# Mutational analysis of a nanobody designed against a gecko CARD16 protein

A binder at this site had to cover nonpolar side chains on neighbouring helices while accommodating a glutamate, a lysine and the polar backbone of adjoining loops. The target was caspase recruitment domain-containing protein 16 (CARD16), isoform X1, from Gekkota, and the binder was a 126-residue nanobody. All structures and binding effects were model predictions, and experiments might show something different.

Target sequence: MADTKLREVRTQFVAKVNKAVIYGVLDDLQEEQVLNEAETEEVKQQSTLTQEQARMLIDGVRRKGPSASLIAIKCLCSRDAFLAEELGLKAFLAEPQGHQTKILPEPLLHIQKNAPTMMHD

Starting nanobody: QVQLVESGGGLVQAGGSLRLSCAASGRTSLILANGWFRQAQGKEREFVATIVVHNGNTYYTNSVKGRFTISRDDATNTVYLQMNSLKPEDTAIYYCAAQVELTKRRLSDPGAYDYWGQGTQVTVSS

Computed backbone of the complex, before any changes:
Amino acid sequence: MADTKLREVRTQFVAKVNKAVIYGVLDDLQEEQVLNEAETEEVKQQSTLTQEQARMLIDGVRRKGPSASLIAIKCLCSRDAFLAEELGLKAFLAEPQGHQTKILPEPLLHIQKNAPTMMHD
Amino acid sequence: QVQLVESGGGLVQAGGSLRLSCAASGRTSLILANGWFRQAQGKEREFVATIVVHNGNTYYTNSVKGRFTISRDDATNTVYLQMNSLKPEDTAIYYCAAQVELTKRRLSDPGAYDYWGQGTQVTVSS
């Protein structure tokens, strides 16, 4: 779930994100109606410290649930591809989600594989 | 990747109702919005309705407002279009669509959507 992923990367996000990226993501989230104008201004005005703004952004988005958090992950991937890669957010978006993930039988030993962990999706 | 399959089309008399379904499979957790479009014989594909996943907001083209309702069941990854008070001019192939990538395009623009179904025919007779 995307909100869980944001919780997992919170510490690294706060430590590494820059202010230009925070402001860009806030603009994107307001355009997508994930945040309203008051929420956006609160992030910008409550503190001038980049790390505090990062905390407010990521925590505010997580509280809005998994679909809102997914939008934020995509916004971050667009705004700072290098950081998004470091946080594993691009890999998260690429994770397989097929109809079915069966528990593979022992021996996985079996036809398992290094290879067939995913379909080409 | 996302696959979309429409169902529920058919022949109905004017004034009647139909409910279209769009079943999504694959990476459905990445869907940001679902849309319905339609294409009448010899015409361009036109916007009908869209629903935004994260807030549930819906948008409709003017000619269907008050008659059509788009909805989404998150548990089954199925999108519906309830079509009431059908008119012969509603006759078209109806396509469902899914937005996965963020876009600056309006959700009424077919270019905003990354995946499409094969369509289901709706025919409204007089």

Residues were numbered sequentially along each chain, without an antibody numbering scheme, and all mutations were in the binder. Each variant was made from, and compared with, the current lead, meaning the best design up to that point.

The starting model used all three binding loops. In CDR1, R27 hydrogen-bonded to the backbone of target L93, A94 and E95, S29 hydrogen-bonded to target Q97, and L32 rested against target L70 and K74. In CDR2, H54 bonded to the backbone of target E32 amid target V34, S67 and I71, while N57 bonded to target Q33. In CDR3, the V100 backbone bonded to target K74, and L102 lay against target E32, K74 and C75.

## I31T

For I31T, the prediction in brief was little or no change in binding. Neither isoleucine nor the smaller, more polar threonine kept a persistent target contact at this CDR1 position, which probably explained the tolerance, although the binder moved somewhat. The starting design remained the current lead.

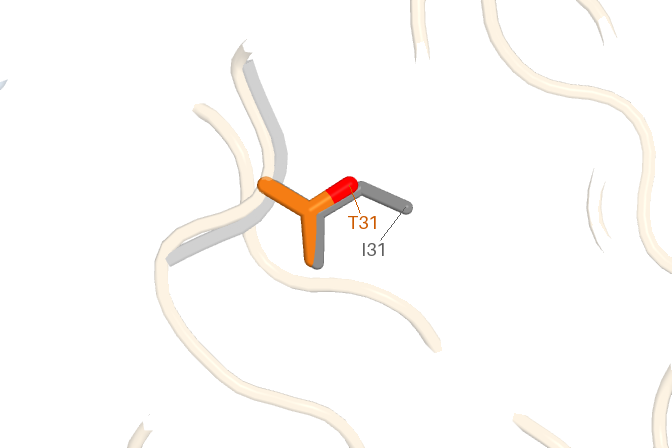
I31T, with the old binder overlaid on the new pose, the old side chain gray and the new one orange; target residues, blue in the close-ups, were too distant to be drawn here. Only one of the repeated predictions is pictured each time, with dashes for its possible hydrogen bonds; the discussion ignores those that don't recur across predictions.

## L32I

When L32I was assessed, the binder was predicted to perform like the current lead. Leucine had contacted target L70 and K74, whereas isoleucine kept only L70 in an adjusted pose. Either hydrophobic isomer appeared adequate beside the target leucine. The mutation was not adopted from this variant.

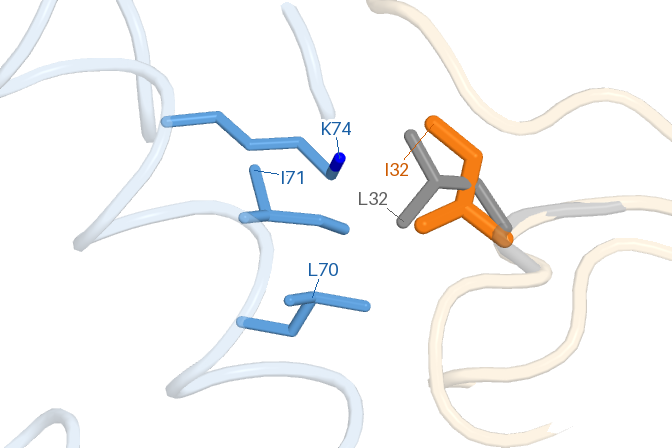
L32I near target L70, I71 and K74, with the old binder overlaid on the new pose.

## H54R

The binder was changed by H54R, and what followed was a large impairment of predicted binding. Histidine had combined a hydrogen bond to the target E32 backbone with packing against target V34, S67 and I71. The variant could not be placed reliably, leaving its contacts unknown. A long, charged arginine may have been a poor substitute for a compact ring in this partly nonpolar spot, and H54 was retained.

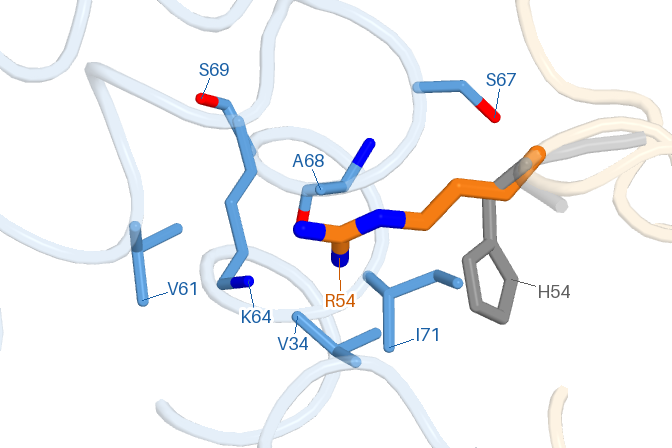
H54R overlaid on the earlier design's pose, with target residues including V34, S67, A68 and I71.

## S29E, L32I and R106P

Against the target, the variant carrying S29E, L32I and R106P was predicted to perform better than the current lead. The binder adopted a different pose, in which position 29 exchanged its hydrogen bond to target Q97 for a glancing contact with target L70. I32 contacted target L70 and K74, as leucine had. In CDR3, P106 brushed target T117 and M118, where arginine had made no lasting contact.

Proline may have restricted the loop's flexibility, and S29E and R106P both lowered the net charge, but no single mutation could be credited. L32I alone had been neutral. This variant became the current lead, with all three mutations carried forward.

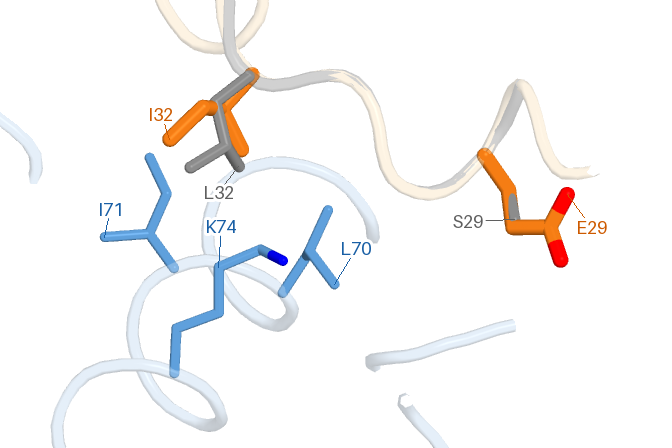
L32I and S29E with target L70, I71 and K74, the old binder overlaid on the new pose.

## E29S, T103V and S108N

For E29S, T103V and S108N together, the expected result was worse binding. Position 29 grazed target L70 with either side chain, and position 103 had no regular partner before or after. Binder S108, however, had contacted target A115 and hydrogen-bonded to the backbone of target P116, and N108 did neither in the altered pose. The small hydroxyl may have fitted there better than an amide, although its effect was not isolated. The variant was set aside.

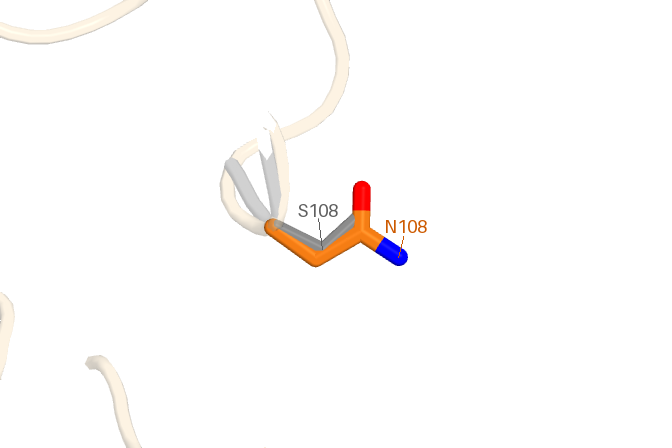
S108N, with the old binder overlaid on the new pose and no target residue near enough to be drawn.

## H54M, P106W and D109Y

On assessment of H54M, P106W and D109Y, the binder was predicted to underperform the current lead by a wide margin. In the lead, H54 bonded to the target E32 backbone and contacted target Q33, V34, S67 and I71. Binder P106 lightly touched target T117 and M118, and binder D109 had no stable contact.

No dependable arrangement emerged for the variant, and it was discarded. Methionine lacks histidine's hydrogen-bonding ring nitrogens, and the result echoed H54R, but the two bulky aromatics added to CDR3 could also have contributed.

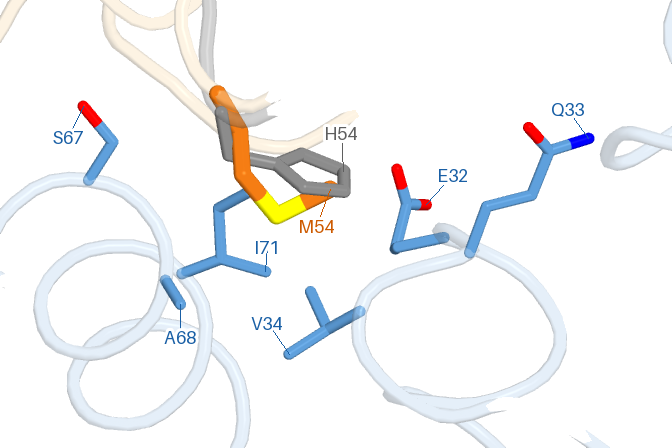
H54M with target E32, Q33, V34, S67, A68 and I71.

## E29D

Changing the binder by E29D brought an enhancement of predicted binding. Glutamate had grazed only target L70, while aspartate lightly touched both L70 and F92 of the target in a different pose. The mutation preserved the charge and removed one methylene group, so the shorter side chain may have let CDR1 settle more favorably. Such marginal contacts did not explain the gain by themselves. The D29 variant became the current lead.

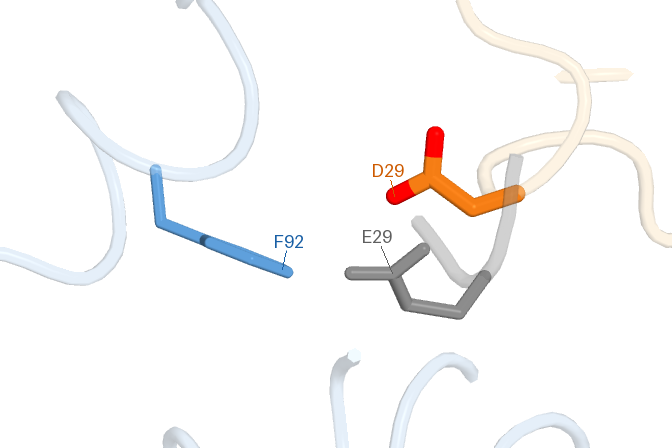
E29D beside target F92.

## L102V

Against the target, the L102V variant performed far worse than the current lead in the predictions. Leucine had lain against target E32 and K74, plausibly along the nonpolar stems of their side chains. The shorter valine reached only K74, which suggested that length mattered here. The binder moved and its I32 gained a contact with target I71, but this did not compensate, and L102 was kept.

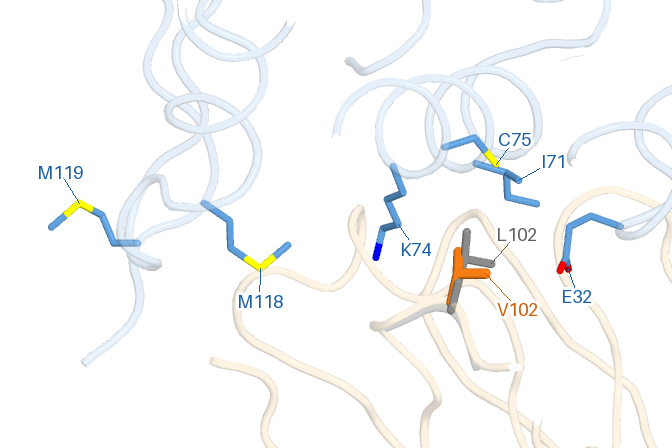
L102V with target E32, I71, K74, C75, M118 and M119.

## R105Y

For R105Y, the computed outcome was worse binding. Neither arginine nor tyrosine engaged the target consistently, so direct contacts offered no explanation. The binder did move, and an indirect effect of charge or CDR3 shape was possible. The current lead kept R105.

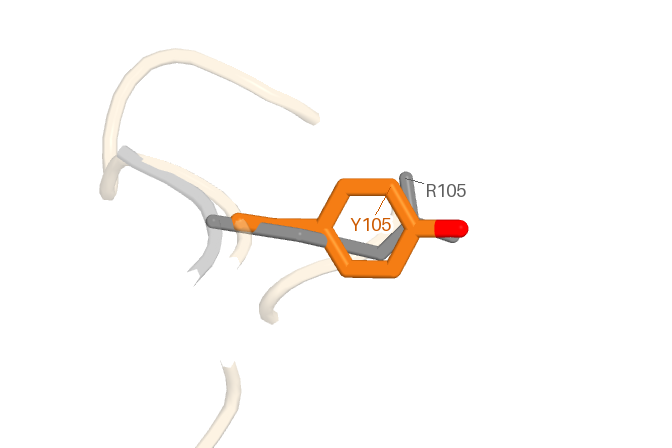
R105Y, with the old binder overlaid on the new pose and no target residue within drawing distance.

## L102W

When L102W was assessed, the binder fell far short of the current lead in predicted binding. Tryptophan kept leucine's contacts with target E32 and K74, added target D28, C75 and S78, and hydrogen-bonded to E32. Binder K104 also gained a salt bridge with target E31 as the pose changed.

These added contacts did not account for the loss, though the large ring may have displaced the binder from a better fit. Together with L102V, the result suggested a preference for intermediate size, and leucine stayed.

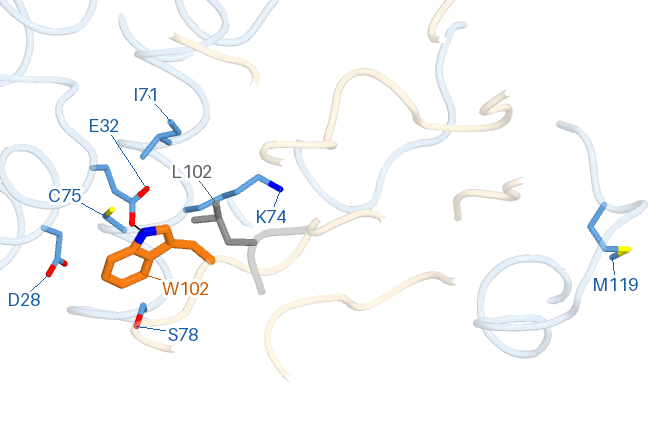
L102W with target residues including D28, E32, K74, C75 and S78.

## R27E

The binder was altered by R27E, and modelled binding was severely impaired. In the current lead, R27 hydrogen-bonded to the backbone of target F92 and E95 and ran alongside target E95, P96 and Q97. The variant had no trustworthy placement. Glutamate cannot donate hydrogen bonds to backbone carbonyls as arginine can, and its charge may also have been repelled by target E95. The mutation was rejected.

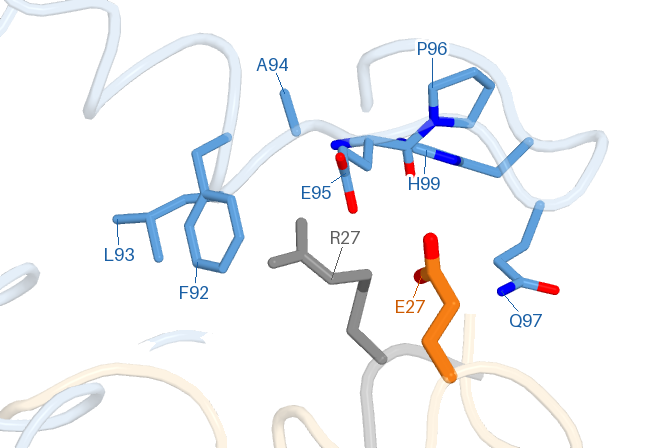
R27E with target F92 through Q97 and H99.

## R27Y, D29E and E101D

The variant combining R27Y, D29E and E101D was predicted to perform far worse against the target than the current lead. It removed the arginine that held the target backbone at F92 and E95, and replaced the aspartate that skimmed target L70 and F92. Binder E101 had made no sustained contact.

The variant's position was too uncertain for new contacts to be assigned. Loss of R27 was a plausible cause given R27E, but D29E also reversed an earlier gain, and E101D was not tested alone. The current lead was unchanged.

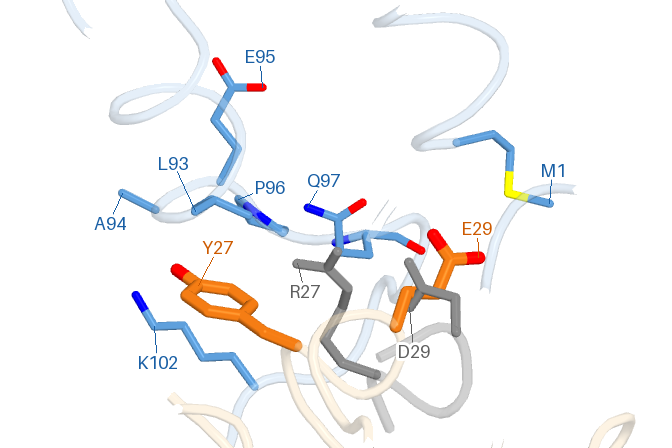
R27Y and D29E with target M1, L93 through Q97 and K102.

## I32A

For I32A, the prediction came down to weaker binding. Isoleucine had rested against target L70, whereas alanine made only faint contact with target I71 and K74. Binder L102 picked up target I71 as the pose adjusted, without offsetting the loss. Since leucine and isoleucine had performed alike, position 32 appeared to need enough hydrophobic bulk to reach target L70. I32 was retained.

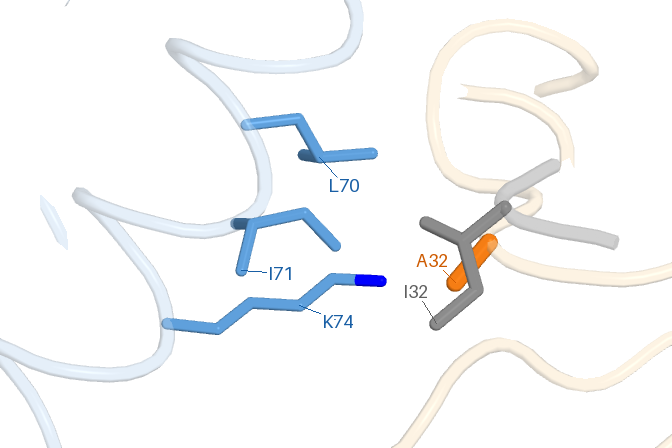
I32A with target L70, I71 and K74.

## V100Q

Assessment of V100Q gave a binder expected to perform about as well as the current lead. Both residues hydrogen-bonded to target K74 through their own backbone, despite some movement of the binder. A main-chain interaction need not depend on the side chain, which probably explained why a longer, polar residue was tolerated. The mutation was not carried forward.

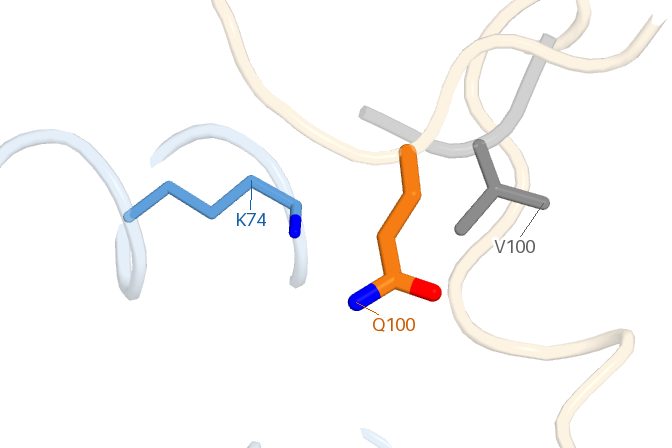
V100Q beside target K74.

## L30N

Introducing L30N led to a large impairment of predicted binding. Leucine had made a hydrophobic contact with target L93, and asparagine instead hydrogen-bonded to that residue's backbone. As the binder repositioned, its R27 gained a bond to the target A94 backbone, but its I32 lost contact with target L70. The added polar interactions apparently could not replace nonpolar packing at two CDR1 positions, and L30 was kept.

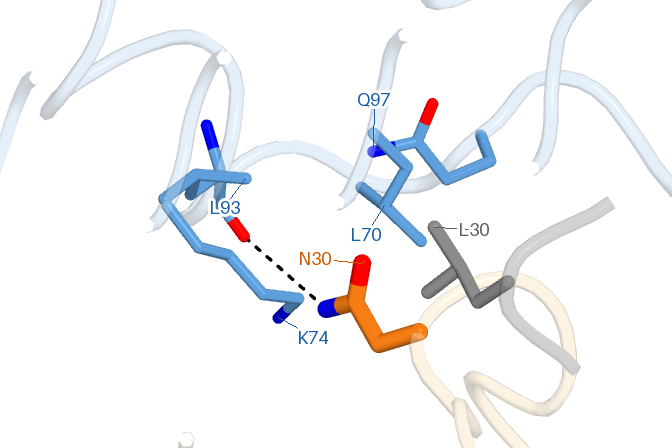
L30N with target L70, K74, L93 and Q97.

## The final design and the preferences of the site

The best design overall was the lead established by E29D, which differed from the starting nanobody by S29D, L32I and R106P. Its predicted binding was far better than that of the start, and its interface was modelled with moderate confidence.

Final nanobody: QVQLVESGGGLVQAGGSLRLSCAASGRTDLIIANGWFRQAQGKEREFVATIVVHNGNTYYTNSVKGRFTISRDDATNTVYLQMNSLKPEDTAIYYCAAQVELTKRPLSDPGAYDYWGQGTQVTVSS

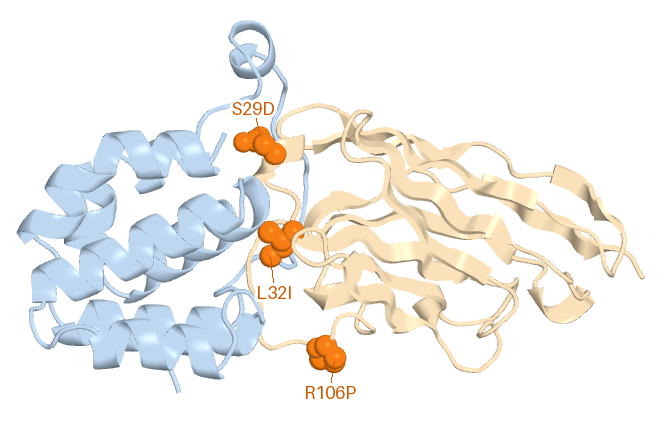
The final complex, with the target pale blue, the binder pale orange and the side chains that differ from the start as orange spheres.

In CDR1, the predictions favored arginine at position 27 to bond with the target backbone at F92 and E95, leucine at 30 against target L93, and isoleucine or leucine at 32 against target L70. Aspartate was preferred to glutamate at 29. In CDR2, they favored histidine at 54, bonding to the target E32 backbone beside target V34, S67 and I71. Binder N57 bonded to target Q33 but was never varied.

In CDR3, the predictions favored a medium-sized hydrophobic residue, leucine, at 102 against target E32 and K74. Position 100 acted through its backbone and accepted valine or glutamine, while proline at 106 was supported only as part of a combination.

The predictions argued against replacing binder R27 or H54, making position 30 polar, trimming 32 to alanine, shrinking or enlarging 102, and placing tyrosine at 105. They favored well-fitted nonpolar side chains alongside hydrogen bonds to the target backbone, and extra contacts alone were no assurance of better modelled binding.